Substitutions in an antibody Fv modelled against a Hyphomicrobiales transcriptional regulator

The target was a transcriptional regulator from Hyphomicrobiales, possibly a single domain of it.

Target sequence: MSERDKAFDALKRARLAAGGASAIARHLGLTPQAVLQWRSVPPERVLDVERLTGVSRYDLRPDVFGQRPEVA

Starting Fv, numbered sequentially along each chain: VH: EVKLEESGGGLVQPGGSMKLSCAASGFTLDYNVINWVRQSPEKGLEWVAEIESDDGDDAIYYAESVKERFTILRDDSKSSVYLQMNSLRAEDTGIYYCSRETPLDRGGPSHGMGVWGAGTTVTVSS VL: DIQMTQSPTSLSASVGETVTITCRTSENVRNFLTWYQQKQGKSPQVLVYNANNLLDGVPSRFSGSGSGTQYSLKINSLQPEDFGTYYCQHLPGNPPTFGGGTKLEIK

Predicted starting complex, target first:
Amino acid sequence: MSERDKAFDALKRARLAAGGASAIARHLGLTPQAVLQWRSVPPERVLDVERLTGVSRYDLRPDVFGQRPEVA
Amino acid sequence: EVKLEESGGGLVQPGGSMKLSCAASGFTLDYNVINWVRQSPEKGLEWVAEIESDDGDDAIYYAESVKERFTILRDDSKSSVYLQMNSLRAEDTGIYYCSRETPLDRGGPSHGMGVWGAGTTVTVSS
Amino acid sequence: DIQMTQSPTSLSASVGETVTITCRTSENVRNFLTWYQQKQGKSPQVLVYNANNLLDGVPSRFSGSGSGTQYSLKINSLQPEDFGTYYCQHLPGNPPTFGGGTKLEIK
Repeated sequence: MSERDKAFDALKRARLAAGGASAIARHLGLTPQAVLQWRSVPPERVLDVERLTGVSRYDLRPDVFGQRPEVA
Repeated sequence: EVKLEESGGGLVQPGGSMKLSCAASGFTLDYNVINWVRQSPEKGLEWVAEIESDDGDDAIYYAESVKERFTILRDDSKSSVYLQMNSLRAEDTGIYYCSRETPLDRGGPSHGMGVWGAGTTVTVSS
Repeated sequence: DIQMTQSPTSLSASVGETVTITCRTSENVRNFLTWYQQKQGKSPQVLVYNANNLLDGVPSRFSGSGSGTQYSLKINSLQPEDFGTYYCQHLPGNPPTFGGGTKLEIK
């Protein structure tokens, strides 16, 4: 599964966890229509979406945050 | 021009059913969110429900006061959203609006619910 | 759900006066609060978004302020066309709950 496909799947999980795209949008101060058009979470929003939804920044935007740190 | 137009209101007895329509023009329903908001003298404006349309999947959310009695339906062929109201009560009486947030721009801040229809009146009375 | 408490429920004021309408929220809404004006027989219209941003085309005698759990809409130099009902809303918010409204009558 491509990195782009993984980021989109993570976005969909985040929307489900939040109770919809509207819930994410309204948490961030955006219109729901804006979030519905995302194919991945914008870099500047990733940490807020992670905090709201529990979906990891490393899943939402691996191209920005790289590999998940090792658990040691 | 972006427009919303409600219809289907009227008089209904308690326990009855009614279906409202919200016709959208100037935009497609896909990737948009339509809200139902009602108004009564006693409660003022009250958010009722919304439908998120997403590439063949719809997510629908209801206020607790109407959950399990109201259902949103979508008909893309008519660019319309419907509110099916069952088990109607006197407290459901009011003007029903459909509305949406503005602007449409990606990533922009919400400017509130900037597009409203003119409303359709529902009266639940014996 | 966040409770939105408007005060006063109604008020009457003369043309030229300054009035303030208050909206208290049950939790911090982080300035995600929209003010609406609704004239008799019309649908609501946005006045202020994000607590203190005046929508383009709204007269400058309107202003919004506040933070946390307390917000206000101020109308300076009241005009005859300002009568109607004013609502606050937790928007952007989930659910986007409205306040109970404030009816403004002009004497």

All structures and binding effects described here were inferred by computation rather than observed.

Candidate 1. Heavy-chain T102→K with light-chain N94→D gave what was predicted to be a far worse binder than its parent, the starting design. In the parent, T102 in CDR-H3 had grazed target T31, and N94 in CDR-L3 had rested against target A23. Both substitutions introduced charge, but the complex could not be modelled reliably, so the cause was unclear. The parent was kept.

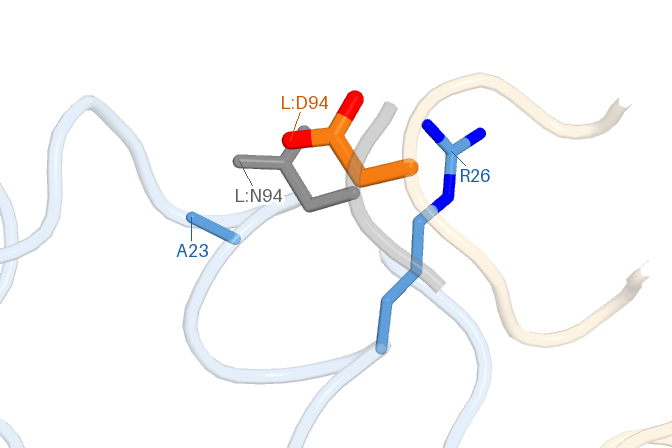
Light-chain N94→D near target A23 and R26, with the old side chain in gray, the new one in orange and target residues in blue. Here and below, any dashes link polar atoms that lie close in one sampled model; the discussion ignores those that don't recur across predictions.

Candidate 2. Carrying heavy-chain P103→F and S110→L, the Fv was predicted to bind far worse than the parent. Within CDR-H3, P103 had lightly touched target T31, and S110 had formed a backbone-to-backbone hydrogen bond with target G29. No dependable binding mode emerged. Larger side chains, or the loss of proline's rigidity, may have disturbed the fit against this target loop. Neither substitution was kept.

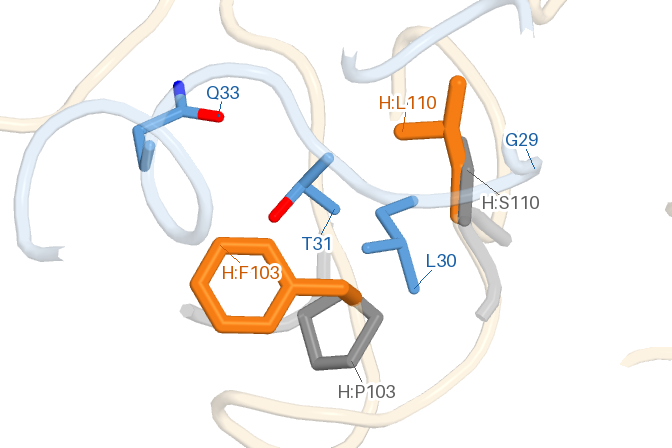
Heavy-chain S110→L and P103→F, laid onto the parent's pose, near target G29, L30, T31 and Q33.

Candidate 3. Taken together, heavy-chain Y31→N and light-chain P92→Y appeared to favor predicted binding strongly. In CDR-H1, Y31 had lain against target L36, whereas N31 only brushed target Q33 and L36. In CDR-L3, P92 had contacted target R26 and G29, and Y92 instead met the ring of target H27, a suitable partner for an aromatic side chain.

Nearby, light-chain N94 gained hydrogen bonds to target S22 and R26, and light-chain P96 settled against R26. Light-chain L91 lost its packing with R26, and light-chain R30 its hydrogen bond to the H27 backbone. The rearranged CDR-L3 plausibly contributed, although the substitutions were not tested separately. This candidate became the parent.

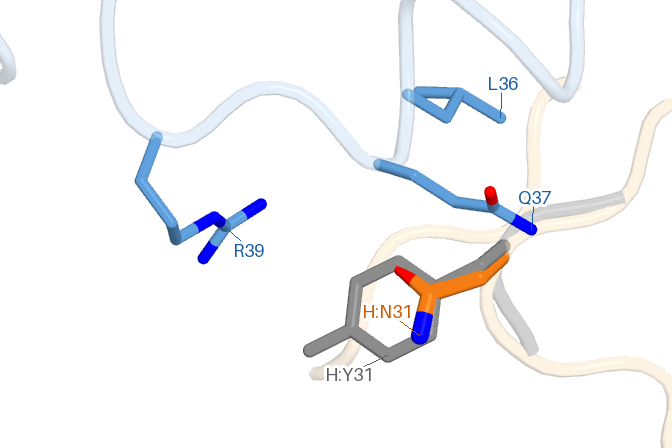
Heavy-chain Y31→N near target L36, Q37 and R39.

Candidate 4. Heavy-chain D105→Y with light-chain G93→M amounted to a large downgrade in predicted binding. D105 in CDR-H3 had made no stable target contact, while G93 in CDR-L3 had skimmed target R26 and H27. The candidate could not be placed with confidence. Replacing glycine may have crowded or reshaped CDR-L3, but the contacts did not settle this. The parent stood.

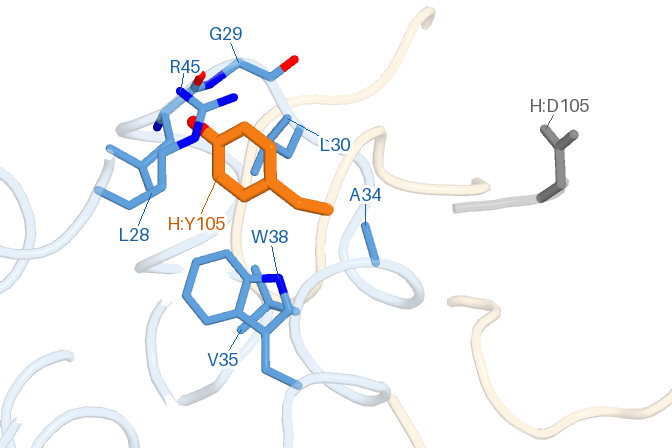
Heavy-chain D105→Y, laid onto the parent's pose, with target residues including L30, A34, W38 and R45.

Candidate 5. With heavy-chain E50→A and light-chain N94→D in place, predicted binding fell. E50 in CDR-H2 had hydrogen-bonded to target S22 and formed a salt bridge with target R26, and alanine did neither. D94 formed its own salt bridge with R26 but gave up the asparagine's contacts with target S22 and A23.

Heavy-chain E52 gained contact with target L36, while heavy-chain D57 lost its salt bridge with target K12 and the heavy-chain framework residue Y61 lost its packing with target G20. Relocating the acid apparently did not replace the original network, and the candidate was dropped.

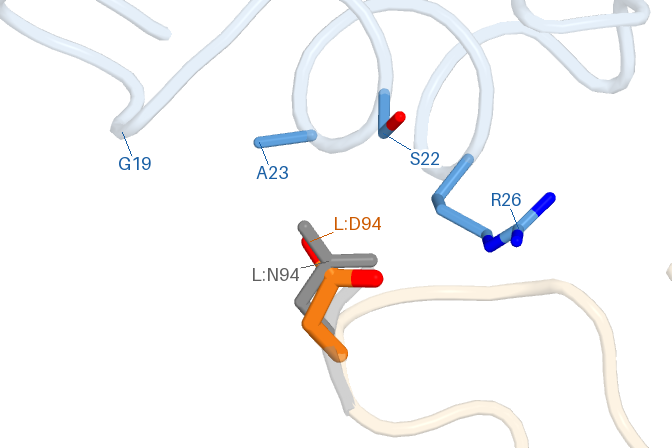
Light-chain N94→D near target G19, S22, A23 and R26.

Candidate 6. Against the parent, heavy-chain R100→T and light-chain Y92→W were predicted to leave binding about unchanged. R100 in CDR-H3 had made only a marginal contact with target Q33, which threonine lost. W92 lay against target H27 as tyrosine had, suggesting that either aromatic ring could serve there. The parent was retained.

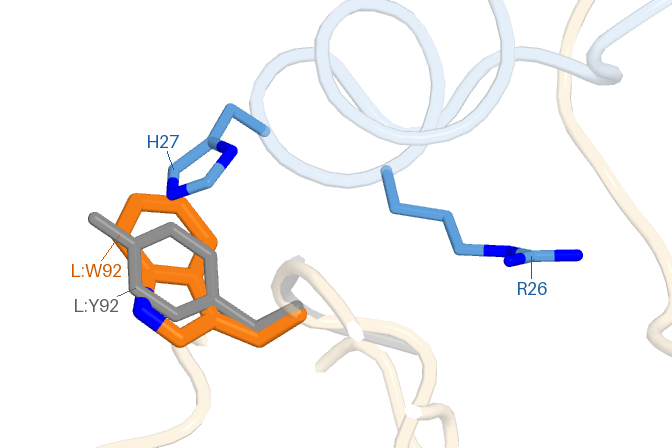
Light-chain Y92→W near target R26 and H27.

Candidate 7. Heavy-chain E50→D with D57→G, both in CDR-H2, gave a binder predicted to be worse than the parent. The shorter D50 kept the salt bridge with target R26 but no longer hydrogen-bonded to target S22. G57 could not bridge to target K12, and heavy-chain Y61 again lost its packing with target G20. Glutamate's reach, the charge at position 57, or both probably mattered. The pair was discarded.

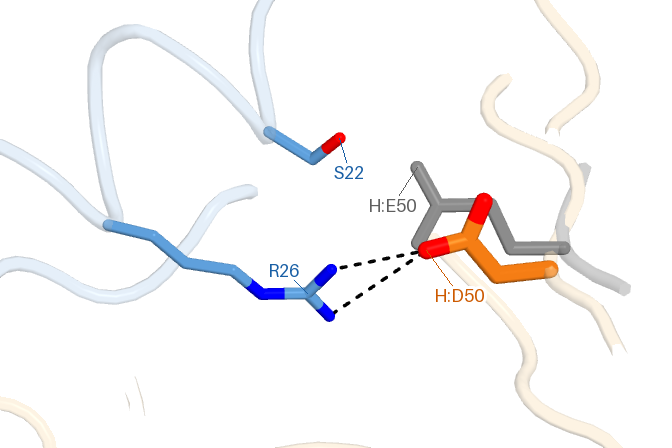
Heavy-chain E50→D near target S22 and R26.

Candidate 8. Carrying heavy-chain D57→S and light-chain F32→G, the Fv was expected to bind far worse than the parent. Serine lost the salt bridge with target K12, and glycine removed the CDR-L1 ring that had covered target L28 and G29. Candidates 5 and 7 had lost the same bridge with smaller declines, which suggested that the missing ring added to the cost. The parent was kept.

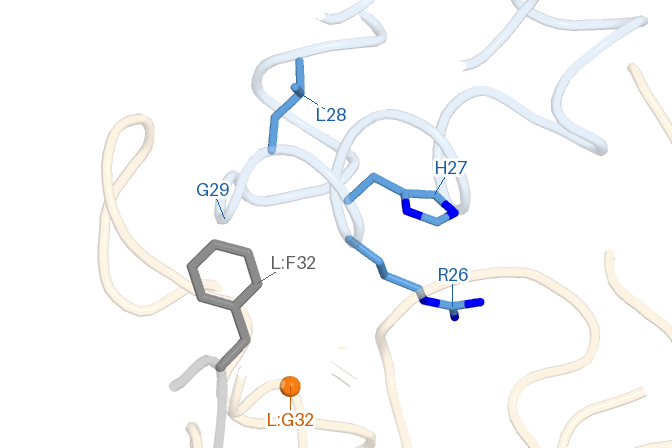
Light-chain F32→G near target R26, H27, L28 and G29.

Candidate 9. Taken together, heavy-chain D30→N and G108→T appeared to favor predicted binding. Position 30 in CDR-H1 made no lasting target contact as either residue. In CDR-H3, G108 had only grazed target G29 and L30, whereas T108 packed against L30, a hydrophobic partner suited to threonine's methyl group. This was the more visible explanation, although removing a negative charge at position 30 could also have helped. The candidate became the new parent.

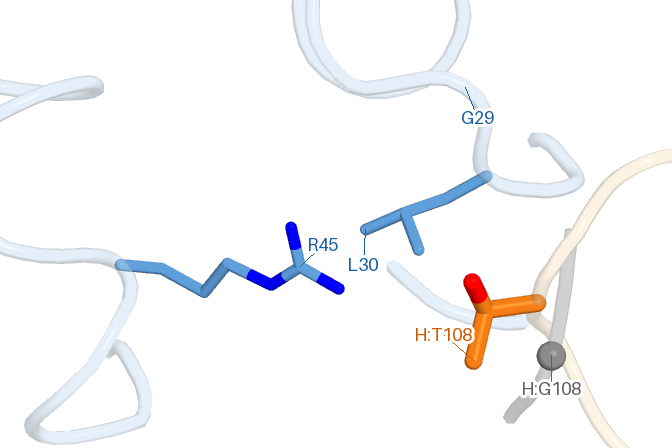
Heavy-chain G108→T near target G29, L30 and R45.

Candidate 10. Light-chain G93→E with N94→S represented a large downgrade in computed binding. G93 had sat at the edge of target A23, R26 and H27, while N94 had hydrogen-bonded to target S22 and R26 and contacted A23. No reliable complex was obtained. Serine may have been too short for that network, or CDR-L3 may have needed its glycine, which candidate 4 had also replaced. Neither substitution was carried forward.

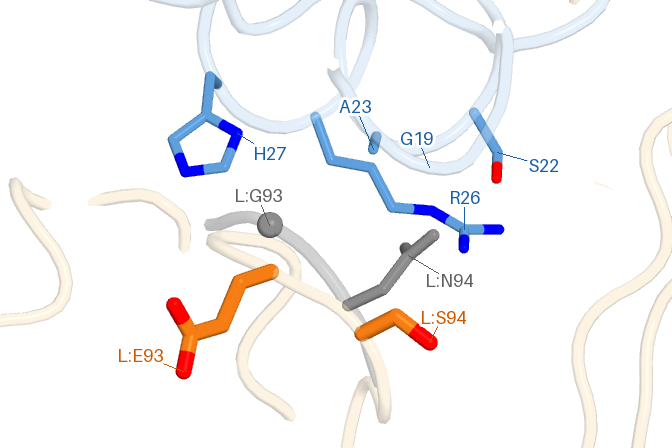
Light-chain N94→S and G93→E, laid onto the parent's pose, near target S22, A23, R26 and H27.

Candidate 11. With heavy-chain N32→D and E50→F in place, predicted binding fell sharply. In CDR-H1, N32 had brushed target Q33 and L36, and D32 made closer contact with Q33, including a hydrogen bond. F50 rested against target S22 but could supply neither the hydrogen bond to it nor the salt bridge with target R26. Heavy-chain D57 also lost target K12, and heavy-chain Y61 lost its hydrogen bond and packing with target G20. These losses probably outweighed the gain, and the parent stood.

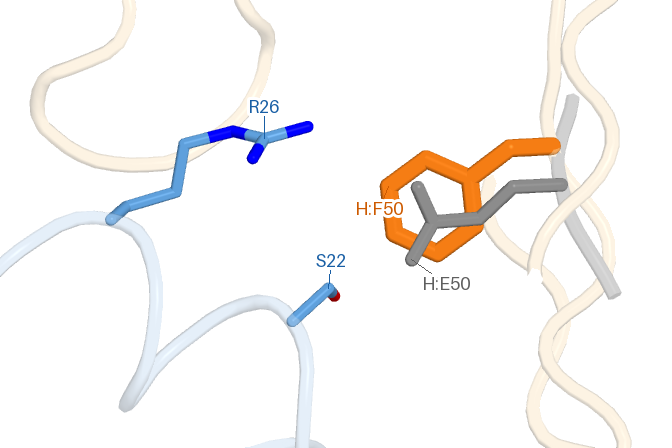
Heavy-chain E50→F near target S22 and R26.

Candidate 12. Against the parent, light-chain F32→M and P96→W were predicted to leave a far poorer binder. M32 contacted target H27 and G29, where phenylalanine had covered L28 and G29. W96 lay against target R26 as proline had, but light-chain N94 lost its hydrogen bond to target S22 and its contact with A23. Heavy-chain D54 also lost contact with target L36. The bulky tryptophan may have displaced its CDR-L3 neighbor, though its effect was not isolated. The pair was dropped.

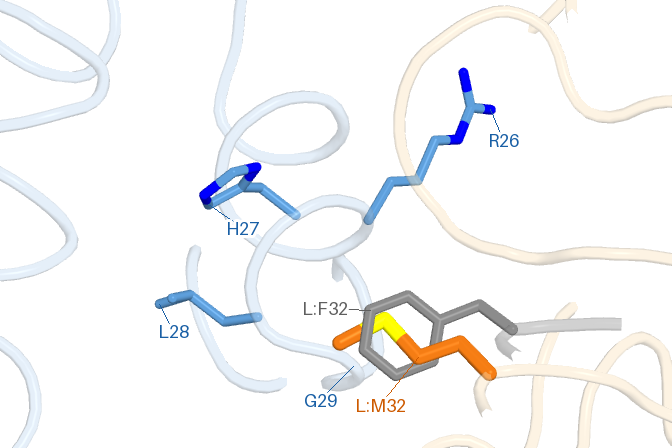
Light-chain F32→M near target R26, H27, L28 and G29.

Candidate 13. Heavy-chain E52→F with light-chain L91→V gave a binder predicted to be far worse than the parent, with no trustworthy placement. E52 in CDR-H2 had contacted target G20, A21 and L36, and had hydrogen-bonded to the backbone of A21 and S22 and to the S22 side chain. Exposed backbone amides at the start of a helix suit a carboxylate, which phenylalanine cannot mimic. L91 in CDR-L3 had only skimmed target R26, making E52→F the likelier cause. The parent was retained.

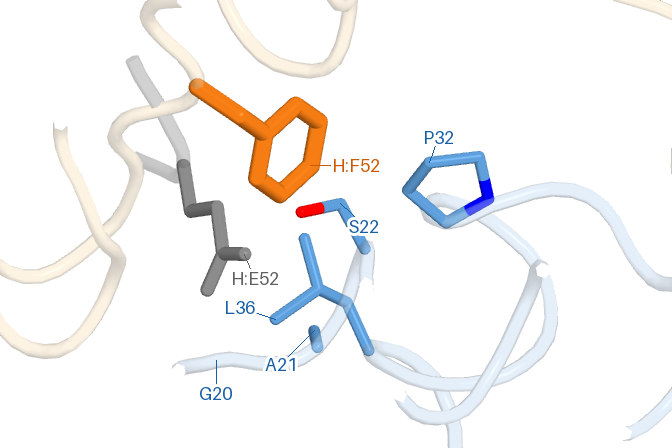
Heavy-chain E52→F near target G20, A21, S22, P32 and L36.

Candidate 14. Carrying heavy-chain S110→Y and light-chain N94→G, the Fv was predicted to bind far worse than the parent. S110 had fitted against target L30 and T31 while bonding to the G29 backbone, a spot perhaps too tight for tyrosine. Glycine removed the side chain with which N94 had engaged target S22, A23 and R26. The binding mode was unresolved, and neither substitution was kept.

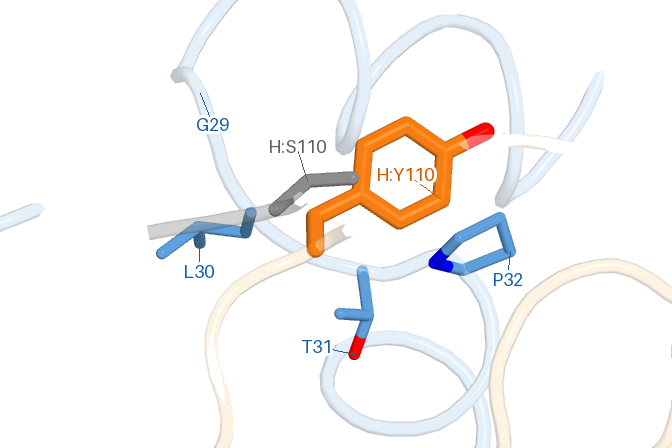
Heavy-chain S110→Y near target G29, L30, T31 and P32.

Candidate 15. Taken together, heavy-chain N32→S and S110→G appeared to disfavor predicted binding strongly. N32 had been peripheral, near target Q33 and L36, whereas S110 had lain directly against the target loop from G29 to T31. No convincing complex was modelled. Since leucine, tyrosine and glycine at position 110 had all accompanied large declines, serine may have offered both compactness and backbone restraint, although each variant carried another substitution. The parent stood.

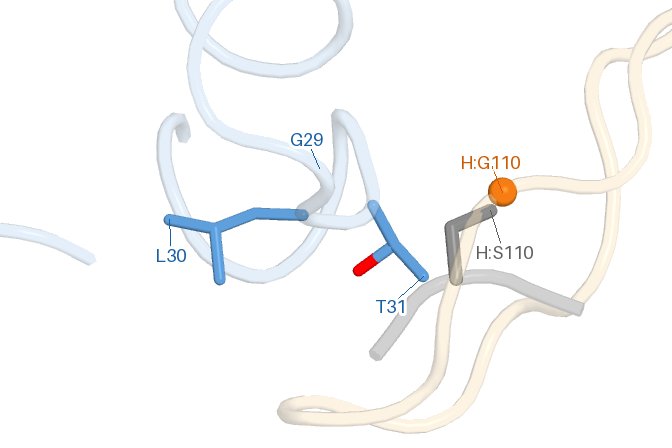
Heavy-chain S110→G near target G29, L30 and T31.

Candidate 16. Heavy-chain E50→H with R100→S amounted to a large downgrade in expected binding. H50 kept a hydrogen bond to target S22 but lost the salt bridge with R26. S100, replacing a marginal contact, hydrogen-bonded to target Q33, as did heavy-chain N32, while light-chain N94 lost contact with target A23. Because R100 had been replaced in candidate 6 without evident cost, the missing acid at position 50 was the likelier cause. The pair was discarded.

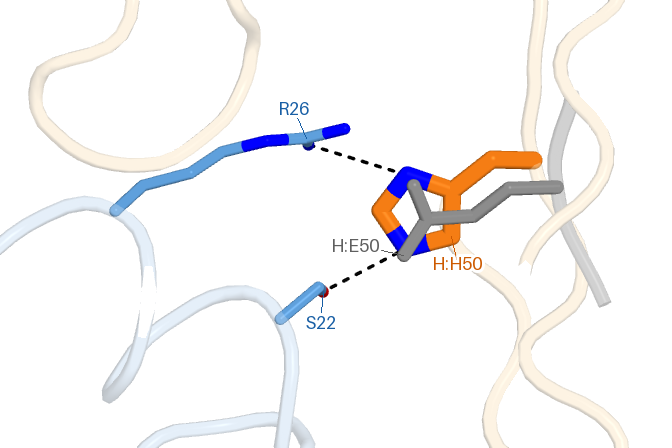
Heavy-chain E50→H near target S22 and R26.

Candidate 17. With heavy-chain E52→D and light-chain F32→E in place, predicted binding fell steeply, and the Fv could not be positioned reliably. Aspartate kept the charge but may have been too short to reach target A21 and S22 as E52 had. Glutamate put a charge where F32 had presented a nonpolar ring to target L28 and G29. Either could have been responsible, and the parent was kept.

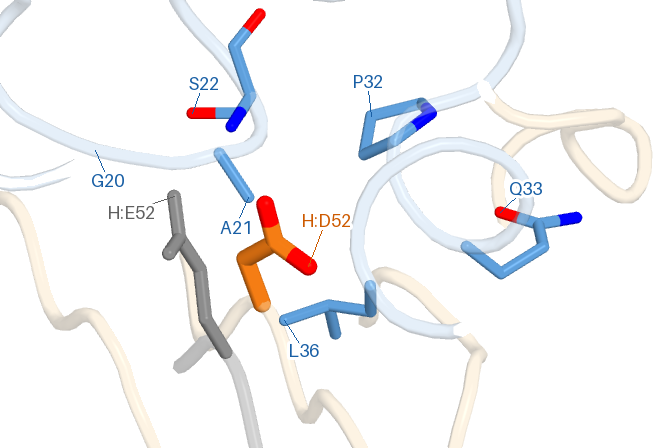
Heavy-chain E52→D, laid onto the parent's pose, with target residues including G20, A21, S22 and L36.

Candidate 18. Against the parent, heavy-chain N31→Y and G107→R were predicted to leave a far poorer binder. N31 had lightly touched target Q33, L36 and Q37, and the restored tyrosine leaned on Q37. G107 in CDR-H3 had formed a backbone-to-backbone hydrogen bond with target T31, whereas arginine made no stable contact. Glycine may have permitted the conformation that bond required, but the reversion at position 31 could also have contributed. The parent was retained.

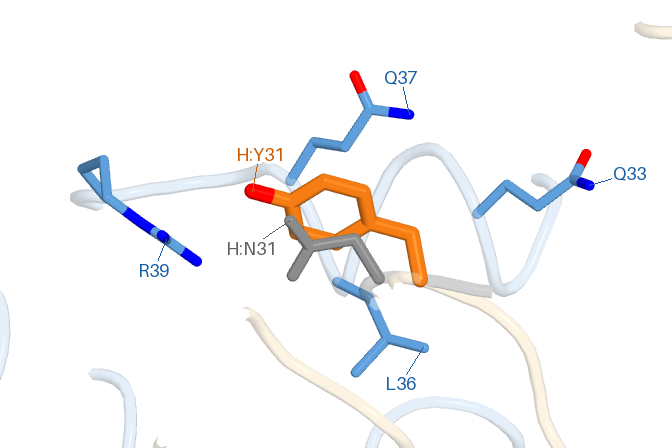
Heavy-chain N31→Y near target Q33, L36, Q37 and R39.

The best design overall was candidate 9, which carried heavy-chain D30→N, Y31→N and G108→T and light-chain P92→Y. It was predicted to bind far better than the starting Fv, and its interface was modelled with moderate confidence.

Final sequence: VH: EVKLEESGGGLVQPGGSMKLSCAASGFTLNNNVINWVRQSPEKGLEWVAEIESDDGDDAIYYAESVKERFTILRDDSKSSVYLQMNSLRAEDTGIYYCSRETPLDRGTPSHGMGVWGAGTTVTVSS VL: DIQMTQSPTSLSASVGETVTITCRTSENVRNFLTWYQQKQGKSPQVLVYNANNLLDGVPSRFSGSGSGTQYSLKINSLQPEDFGTYYCQHLYGNPPTFGGGTKLEIK

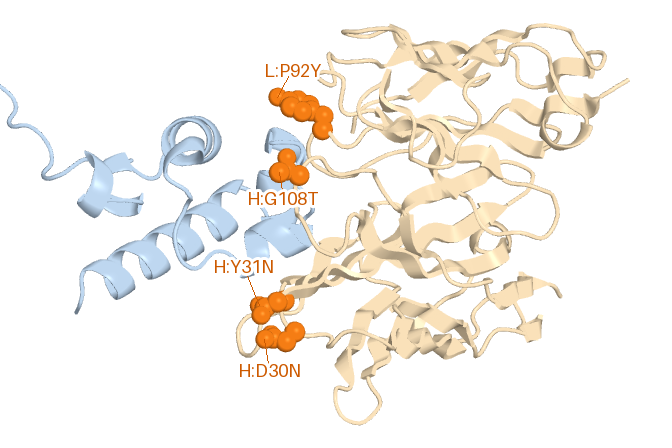
The whole final complex, with the target in pale blue, the binder in pale orange and side chains that differ from the start as orange spheres.

For this target, the predictions favored acidic heavy-chain residues facing its basic side chains and exposed helix backbone. E50 engaged target S22 and R26, and E52 bonded to target A21 and S22, with glutamate's length apparently useful at both positions. Heavy-chain E101, D54 and D57 paired with target R26, R15 and K12, respectively. Heavy-chain Y61 bonded to the backbone of target G19 and G20, and heavy-chain V33 supplied nonpolar contact with target P32 and L36.

Along the target loop from G29 to T31, the predictions favored small heavy-chain residues: G107 and S110 for backbone hydrogen bonds, and T108 against L30. In the light chain, they favored phenylalanine at 32 over target L28 and G29, tyrosine or tryptophan at 92 against target H27, and G93, N94 and P96 around target S22, A23 and R26.

The changes to avoid were shortening or neutralizing heavy-chain E50 and E52, removing the light-chain F32 ring, and replacing heavy-chain G107 or S110 or light-chain G93 or N94. New hydrogen bonds to target Q33 did not appear to offset the loss of E50. Because every candidate carried paired substitutions, these preferences for individual positions remained inferences.